Mutating an antibody Fv against a tetratricopeptide repeat protein

The starting design is an antibody Fv that sits across helices and loops of a tetratricopeptide repeat protein from Planctomycetota.

Target: MSEIETLVAQQKWKRAQALLQRELLSSPTDHWVWFTLSLTYYEQKQYEQALECSKRAVQLQPDCPLALWHYAGALSMTGREEAAVAIWTVLLEMDIKQVAHGDCGEGMDWALRLINDVQYRLGRYFQRRGKTDLACAAFEKYLHNRAHGVESTYDQRPVKAYLAGTRVAR

Starting design: VH: QVQLVQSGAEVKKPGSSVKVSCKASGGNFNELIFSWVRQAPGQGLEWMGGIEAEFGIKNYAQKFQGRVTITADESSAYMELSSLRSEDTAVYYCATNDEWSGTSGLEYWGQGTLVTVSS VL: DIQMTQSPSTLSASVGDRVTITCRASQNLNNEIAWYQQKPGKAPNLLIYKAYNLYTGVPSRFSGSGSGTEFTLTISSLQPDDLATYYCQQNDSDITFGQGTKVEVK

Co-folded model of the target and the binder:
């Protein structure tokens, strides 16, 4: 596990993937192995394979925020956007302390980032579907959190530009 | 891997305009966020503006507002700078990051386009 | 506009030295800072993103640190290939670069 974690941190996706595939031979019901394998496929833009792996992770541990996150991401990137929204909604409704400190939790800073990344994903979903009010609402929550020190995987510059443009047009 | 190839060097007269192209390949174009960065001889890097490829959402540096126009089509980003002055002599770079990669820095850079504004 | 002040402007160092370059922002960046290396005649290369994260393929002798308004790029043991100009960059709402730090051989 520490070799796999090191390779993931170094973004060596193919090498991590090979080790994870071998780990499945001895640990076929470990949901961490499944969603980590999903991550390696996802980062190589192999989204259908990512979806298969993350679906298995959720089946094994349906309350794991990481499994749900990887599953929703793969659903979104494979065009199953309404299903992704359903999972993101589940994540937003979870008690943040349970996300942070539950069995899959990695602390409060990590949990806040995860939930803020969900806000970004929802904003992009609504933006792509022309739901301007819902997109703005999600993006405003996202930027509010960023202004209060919450991190994100995603770049806030296009969000700020989008919101500025929608304010001017009104 | 995304590769960015820019149009060739240009020599322009003061008061004219220049349009530099940046062709992207090797990735999903609609996932790219483009930036234009210039570097005058012996000087540092200066961001001019950018465009989010999927919706064409633009952002310009205040210094260039009104003189720069950034656009994109299905495979390329473009930067047009008008009312050229000798101070606009620089190498012009396009650069991108992929929205989904988690890298918010400028990951991929074009080779640069020298624009010389001769007085 | 967020101002980025980089120091020093020029740094002379020997191979093997520990090199430290500092970037100060006019307002809190919430780790939205990147570091670039540029060699003469070449486009910049991304080294560090989000203050601490080493970009793929960058040697582990490079590291980023800092928070709030002050950020540091460190090269733990300078190599000949590291002689270049280094830029910090914020991307909080727009993009601004520091003025650059040229690392020269002593």
């Amino acid at each position: 596990m520490s070799e796999i974690e090191t390779l993931v941190a170094q973004q060596k996706w193919k090498r991590a993937q090979a080790l994870l595939q071998r780990e499945l031979l001895s640990s076929p019901t470990d949901h961490w192995v499944w969603f980590t394998l999903s991550l390696t496929y996802y980062e190589q833009k192999q989204y259908e394979q990512a979806l298969e792996c993350s679906k298995r992770a959720v089946q094994l541990q349906p309350d794991c925020p990481l499994a749900l996150w990887h599953y929703a991401g793969a659903l979104s990137m494979t065009g199953r956007e309404e299903a992704a929204v359903a999972i993101w909604t589940v994540l937003l409704e979870m008690d943040i302390k349970q996300v942070a400190h539950g069995d899959c939790g990695e602390g409060m800073d990590w949990a806040l980032r995860l939930i803020n990344d969900v806000q970004y994903r929802l904003g992009r979903y609504f933006q792509r579907r022309g739901k301007t009010d819902l997109a703005c609402a999600a993006f405003e929550k996202y930027l509010h959190n960023r202004a209060h020190g919450v991190e994100s995987t995603y770049d806030q510059r296009p969000v700020k530009a989008y919101l500025a443009g929608t304010r001017v047009a009104r | 891997q995304v590769q960015l190839v820019q149009s060739g060097a240009e020599v322009k007269k003061p008061g004219s305009s220049v349009k530099v192209s940046c062709k992207a390949s090797g990735g999903n174009f609609n996932e790219l966020i483009f930036s234009w960065v210039r570097q005058a001889p012996g000087q540092g890097l200066e961001w001019m503006g950018g465009i989010e490829a999927e919706f064409g959402i633009k952002n310009y540096a205040q210094k260039f507002q009104g003189r720069v126009t950034i656009t994109a089509d299905e495979s390329s980003a473009y930067m047009e700078l008008s009312s050229l002055r000798s101070e606009d002599t620089a190498v012009y770079y396009c650069a991108t990051n992929d929205e989904w990669s988690g890298t918010s820095g400028l990951e991929y850079w074009g080779q640069g386009t020298l624009v010389t504004v001769s007085s | 506009d967020i101002q980025m002040t980089q120091s020093p402007s020029t740094l002379s160092a020997s191979v093997g030295d520990r090199v430290t370059i500092t970037c100060r922002a006019s307002q809190n960046l919430n780790n939205e800072i990147a570091w670039y290396q540029q060699k003469p005649g070449k486009a910049p290369n991304l080294l560090i993103y989000k203050a601490y994260n080493l970009y793929t393929g960058v040697p582990s002798r490079f590291s980023g640190s800092g928070s709030g308004t002050e950020f540091t790029l460190t090269i733990s043991s300078l190599q000949p290939d590291d002689l270049a100009t280094y830029y910090c960059q914020q991307n909080d709402s727009d993009i601004t670069f520091g003025q650059g730090t040229k690392v020269e051989v002593k």

H: and L: mark the binder's heavy and light chains, target residues have no prefix, and numbering runs sequentially along each chain. All structures and binding changes here come from computer prediction, not measurement.

In CDR-H3, H:Trp100 lies against Met77, Tyr120, Arg121, Arg124 and Tyr154, while H:Glu99 hydrogen-bonds to Tyr120 and forms a salt bridge with Arg124. CDR-H2 adds acidic partners for Arg124 and Arg128, and H:Glu31 and H:Asp98 pair with Lys45. The light chain follows the stretch from Arg146 to Lys160 and also reaches Gln11. Each step mutates the parent, meaning the best design so far, and is judged against it.

The first step, H:D98T + L:D94S, is predicted to diminish binding sharply. In CDR-H3, neutral threonine cannot replace the salt bridge from H:Asp98 to Lys45, and H:Glu31 loses its bridge to that lysine too. Position L:94 only grazes Arg157 before and after. Leaving Lys45 without an acidic partner is the likelier cause, and new backbone hydrogen bonds to Thr153 and Asp155 do not compensate. The parent stays.

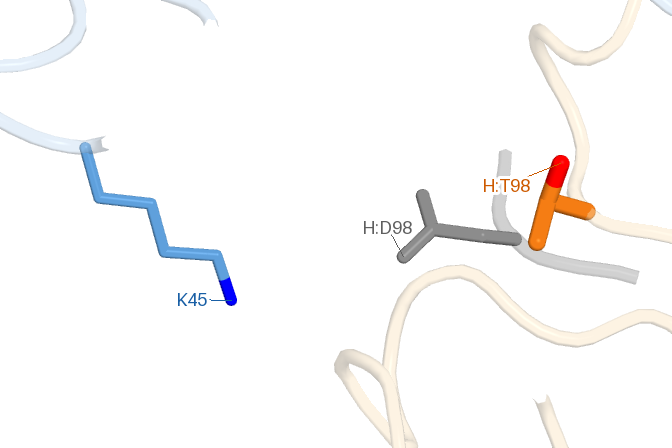
H:D98T beside Lys45, with the old side chain gray, the new one orange and target residues blue. The close-ups each come from a single predicted structure, whose polar contacts are dashed; the text counts only contacts that most of the models share.

H:N97Y + H:D98E + L:N30L is predicted to boost binding. H:Asn97 hardly reaches the target, whereas the longer tyrosine rests against Asp155 and hydrogen-bonds to it. H:Glu98 preserves the Lys45 salt bridge, although the one from H:Glu31 disappears. In CDR-L1, leucine trades a hydrogen bond to the Arg146 backbone for packing on Gly149. The credit cannot be divided, and all three mutations enter the new parent.

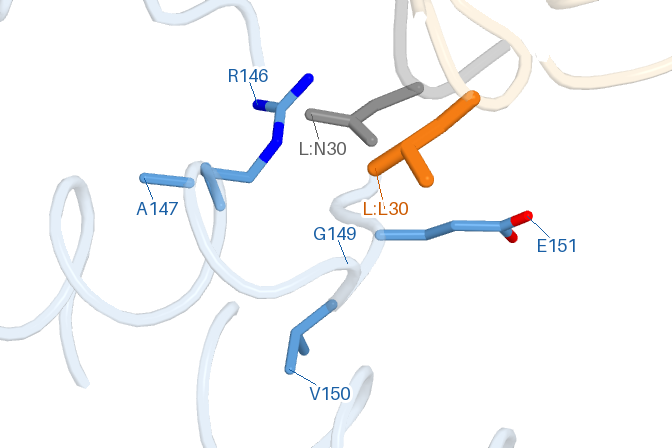
L:N30L near Arg146, Gly149 and Glu151.

With H:S104Y + L:E32G, predicted binding diminishes. H:Ser104 simply leans on Asp155, while tyrosine spreads across Thr153 to Asp155 and adds hydrogen bonds, including one to Arg146. Glycine, however, removes the CDR-L1 salt bridge to Arg146, and nearby light-chain packing is lost. The new contacts may not repay the missing charge pair, or the ring may displace its neighbours. Neither mutation is kept.

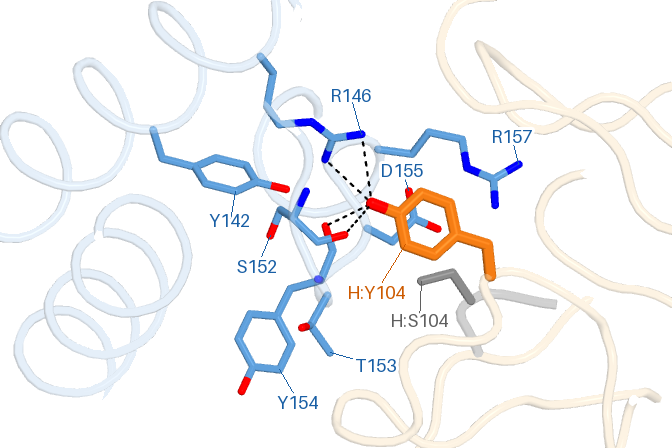
H:S104Y among Arg146, Ser152, Thr153, Tyr154, Asp155 and Arg157.

Next, L:D92Y + L:S93D in CDR-L3 is predicted to boost binding. Position L:92 gives up its salt bridge to Lys160 but holds Gln156 through its backbone. L:Asp93 takes over the bridge, where serine offered a hydrogen bond, and L:Leu30 gains packing on Glu151. Moving the acid along by one residue plausibly keeps Lys160 paired while making room for an aromatic ring. This becomes the parent.

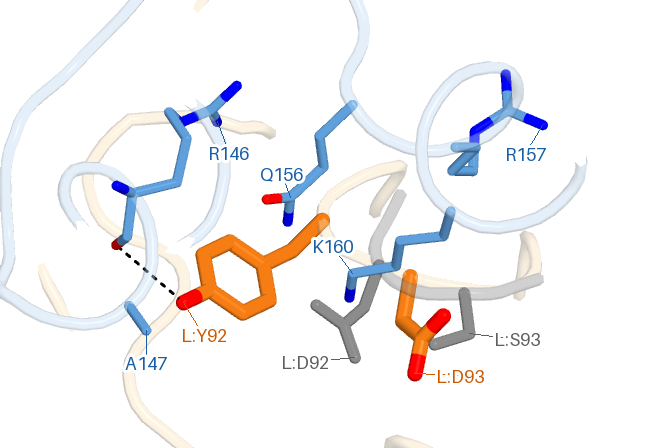
L:D92Y + L:S93D with Arg146, Gln156, Arg157 and Lys160.

H:E52D + L:N31S + L:E32D leaves predicted binding essentially unchanged. H:Asp52 forms a salt bridge with Arg124, which this parent's glutamate only brushes, but H:Glu54 loses its own. L:Ser31 hydrogen-bonds to Glu151 instead of packing against it. L:Asp32 still pairs with Arg146, yet sits near the like charge of Glu151. Gains and losses appear to cancel, and the parent is retained.

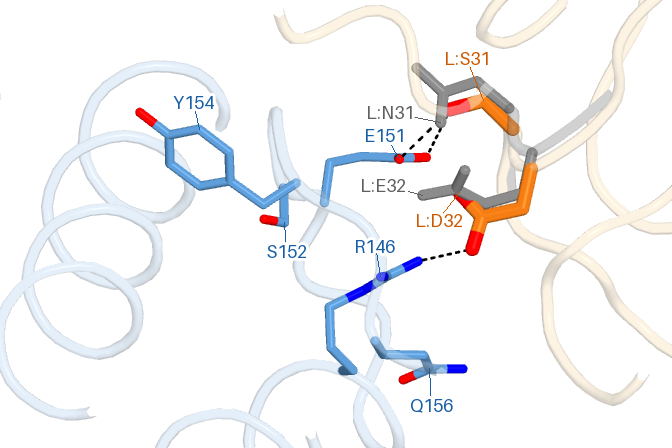
L:E32D + L:N31S near Arg146, Glu151 and Ser152.

H:S104N + L:N31S also makes little difference to predicted binding. Asparagine extends the contact of H:Ser104 with Asp155 to Tyr154 and the Thr153 backbone, and L:Ser31 again hydrogen-bonds to Glu151. Such bonds may bring little because these polar groups can bond to water just as well. The pair is set aside.

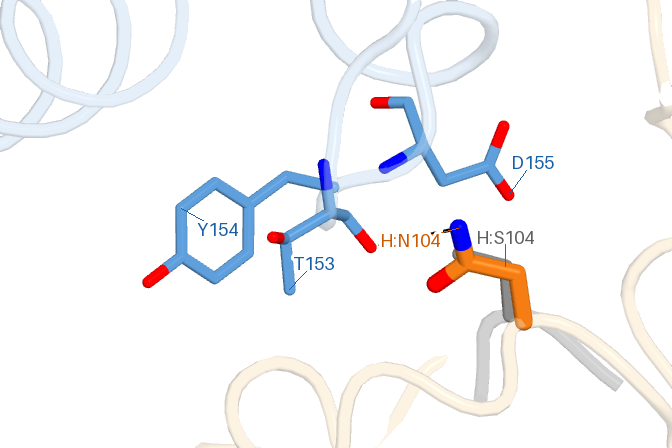
H:S104N alongside Thr153, Tyr154 and Asp155.

For L:Y49F + L:T56A, the prediction is no appreciable change in binding. Phenylalanine lacks the hydroxyl through which the framework residue L:Tyr49 hydrogen-bonds to Gln11, while position L:56 in CDR-L2 skims Gln11 with either side chain. That hydrogen bond therefore seems dispensable. The parent stands.

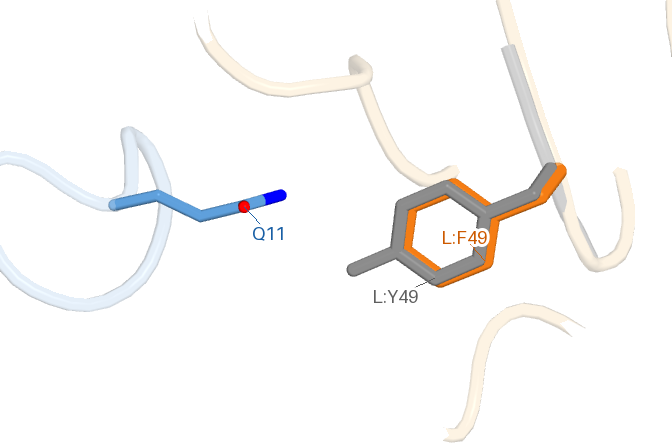
L:Y49F next to Gln11.

A steep drop in predicted binding follows H:G102R + L:K50I + L:N91Y. Arginine packs on Thr153, which glycine scarcely touches. Isoleucine in CDR-L2 cannot make the hydrogen bond from L:Lys50 to the Ser152 backbone, and tyrosine in CDR-L3 loses the close fit of L:Asn91 against Arg157. H:Ser104 and L:Asn31 also lose packing. Bulky replacements may unsettle the fit along this target loop, though no single culprit is identified. All three are dropped.

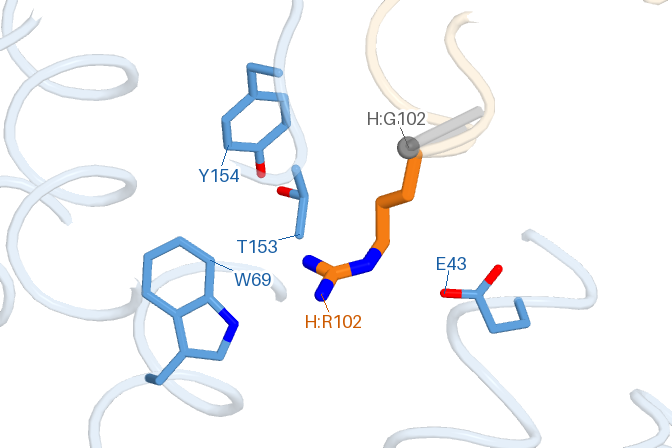
H:G102R with Glu43, Trp69, Thr153 and Tyr154.

H:Y97N + H:G102P + L:D93N is predicted to diminish binding. Returning to asparagine at H:97 removes the tyrosine's packing and hydrogen bond with Asp155. L:Asn93 reduces the Lys160 salt bridge to a hydrogen bond, and proline at H:102 makes only glancing contact, as glycine does. The result fits a useful role for H:Tyr97 and L:Asp93, although proline could also strain the loop. The parent keeps its place.

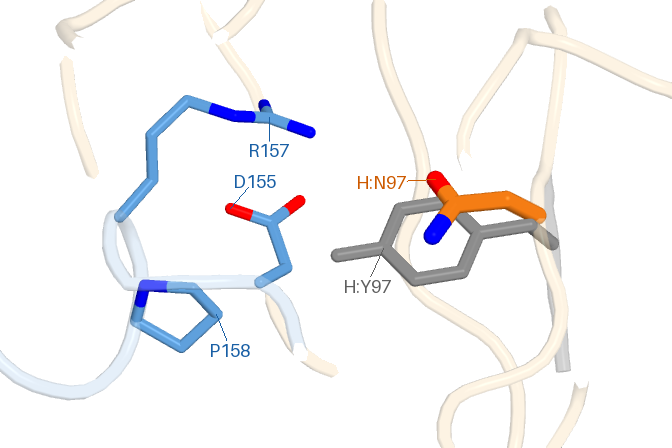
H:Y97N near Asp155, Arg157 and Pro158.

H:E52L + L:D93I is predicted to diminish binding greatly. The variant cannot be placed on the target with confidence, so its contacts are unknown. In the parent, H:Glu52 lies at the edge of Arg124 and L:Asp93 pairs with Lys160. Replacing both acids with hydrocarbon side chains presumably suits these positively charged surroundings poorly. The variant is discarded.

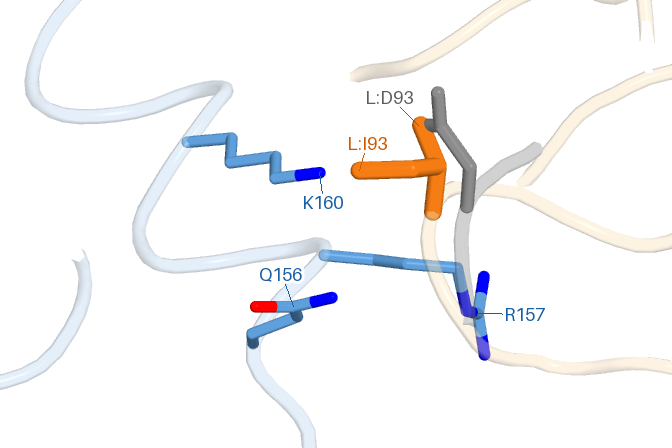
L:D93I, laid onto the parent's pose, with Gln156, Arg157 and Lys160.

After L:D94T + L:I95M, predicted binding holds about level. L:Thr94 gains a backbone hydrogen bond to Arg157, which aspartate only grazes, and H:Ser104 and L:Asn91 do likewise. Methionine, though, loses the packing of L:Ile95 against that arginine. This looks like an even exchange, and neither mutation carries forward.

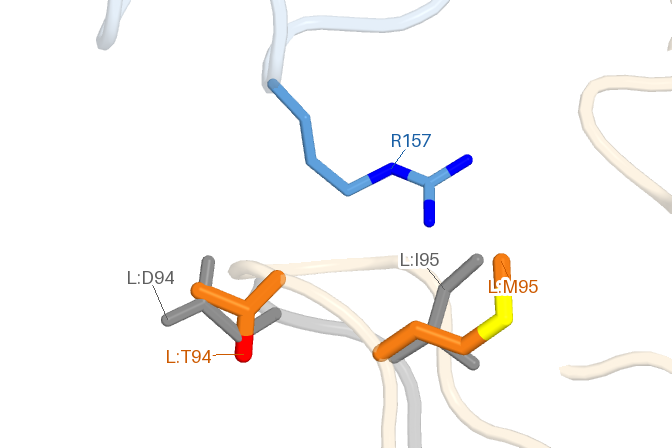
L:D94T + L:I95M beside Arg157.

The combination H:S104K + L:N31R is predicted to diminish binding. L:Arg31 turns packing on Glu151 into a salt bridge. H:Lys104 covers more of the loop than serine and bonds to the Ser152 backbone, but L:Lys50 loses that same bond, and the new positive charge lies close to Arg146. Repulsion there may outweigh the added salt bridge, so the parent remains.

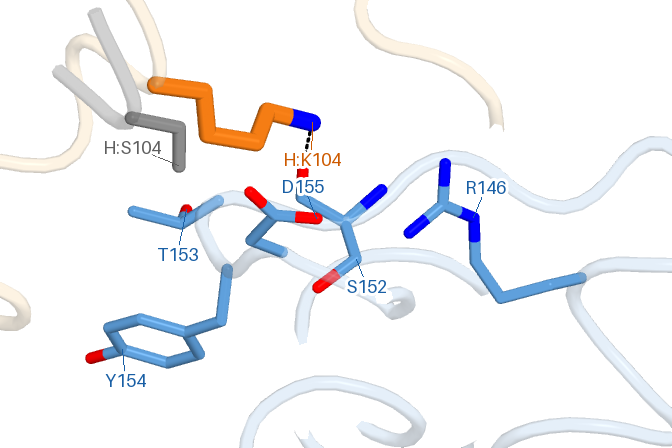
H:S104K near Arg146, Ser152, Thr153, Tyr154 and Asp155.

H:K58P + H:T103P is predicted to boost binding. Neither site does much directly: H:58 in CDR-H2 skims Ala161 before and after, and H:103 in CDR-H3 goes from no stable contact to brushing Gln11. Elsewhere, H:Trp47 gains packing on Arg157 and both H:Trp100 and H:Ser101 engage Tyr42, while some packing on Asp155 and Arg124 is lost. Proline restricts the backbone and may favor a better loop shape, but the contacts do not settle the cause. Both prolines join the parent.

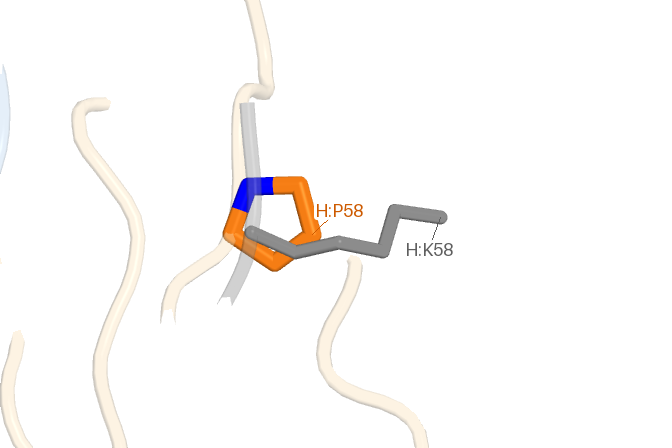
H:K58P, with no target residue close enough to be drawn.

H:F55Y + H:E99F + L:L54F brings a large fall in predicted binding. H:Phe99 packs on Tyr120 and Tyr154 but can supply neither the glutamate's hydrogen bond to Tyr120 nor its salt bridge to Arg124. In CDR-H2, H:Tyr55 keeps Gln127 and loses Arg128, and in CDR-L2, L:Phe54 loses a backbone hydrogen bond to Gln11. Removing the acid beside Arg124 is a likely contributor. None is adopted.

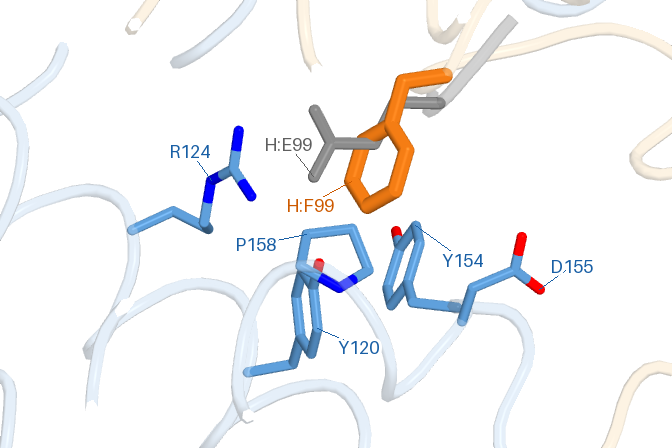
H:E99F among Tyr120, Arg124, Tyr154, Asp155 and Pro158.

Shortening two acids with H:E52D + H:E99D is predicted to diminish binding. Both aspartates keep their Arg124 salt bridges, and H:Asp99 still bonds to Tyr120. However, H:Glu54 loses its bridge to Arg124 and its packing on Arg128. Since H:E52D appeared earlier in a neutral combination, the shorter reach at H:99 may matter, although both the parent and the accompanying mutations differ. The glutamates stay.

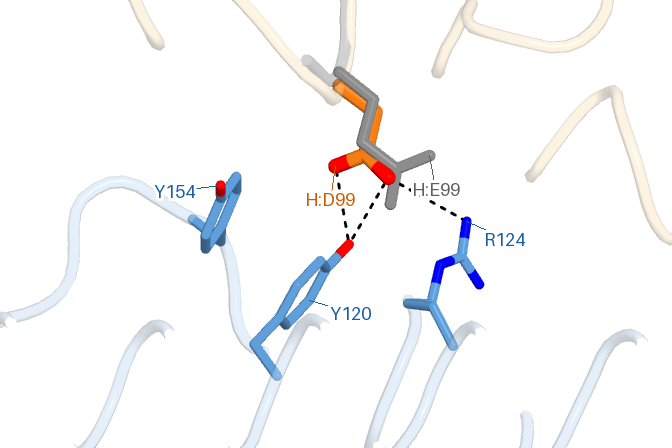
H:E99D with Tyr120, Arg124 and Tyr154.

H:E99S + L:N91Y is predicted to diminish binding severely. Serine is short and uncharged, and loses the glutamate's hold on Tyr120 and Arg124. L:Tyr91 gives up the hydrogen bonds that L:Asn91 makes to Asp155 and Arg157 in this parent, and H:Trp47 slips off Arg157. Either mutation could account for much of the loss, and both are rejected.

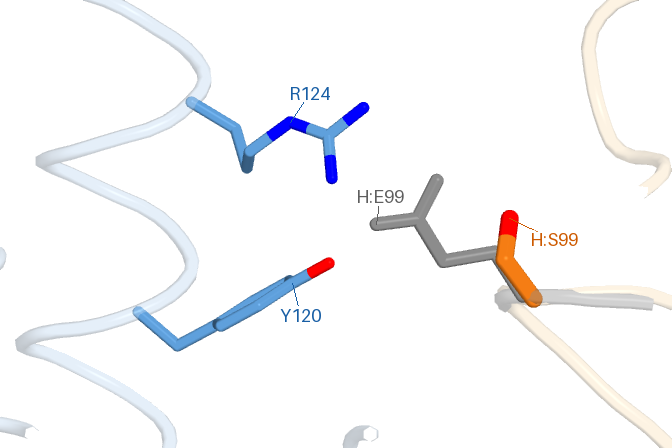
H:E99S near Tyr120 and Arg124.

The best design overall carries H:K58P + H:N97Y + H:D98E + H:T103P + L:N30L + L:D92Y + L:S93D. It is predicted to bind far better than the start, with a confidently modelled interface.

Final design: VH: QVQLVQSGAEVKKPGSSVKVSCKASGGNFNELIFSWVRQAPGQGLEWMGGIEAEFGIPNYAQKFQGRVTITADESSAYMELSSLRSEDTAVYYCATYEEWSGPSGLEYWGQGTLVTVSS VL: DIQMTQSPSTLSASVGDRVTITCRASQNLLNEIAWYQQKPGKAPNLLIYKAYNLYTGVPSRFSGSGSGTEFTLTISSLQPDDLATYYCQQNYDDITFGQGTKVEVK

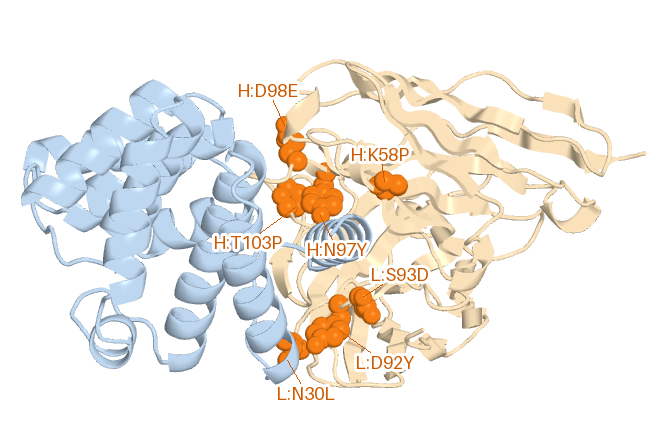
The whole final complex, with the target pale blue, the binder pale orange and side chains that differ from the start as orange spheres.

The predictions favor a binder that meets this target's basic residues with acids: H:Glu98 for Lys45, H:Glu52 and H:Glu99 for Arg124, H:Glu54 for Arg124 and Arg128, L:Glu32 for Arg146 and L:Asp93 for Lys160. Around these, large side chains supply packing, with H:Trp100 against Met77, Tyr120, Arg121 and Tyr154, H:Phe55 against Gln127 and Arg128, and H:Ile57 against Ala161 and Tyr162. The tryptophan and isoleucine are never varied, so their value is inferred from structure alone.

Along the target's loop, the favored design has tyrosines at H:97 and L:92, leucine at L:30, a compact polar asparagine at L:91 and a lysine at L:50 that bonds to the backbone. Prolines at H:58 and H:103 help as a pair, while the L:Tyr49 hydroxyl and the exact choices at L:94 and L:95 seem to matter little. With the caution that every step changes several residues together, the predictions argue against leaving the target's basic residues without acidic partners, replacing H:Glu99, putting tyrosine at L:91, or adding positive charge beside Arg146.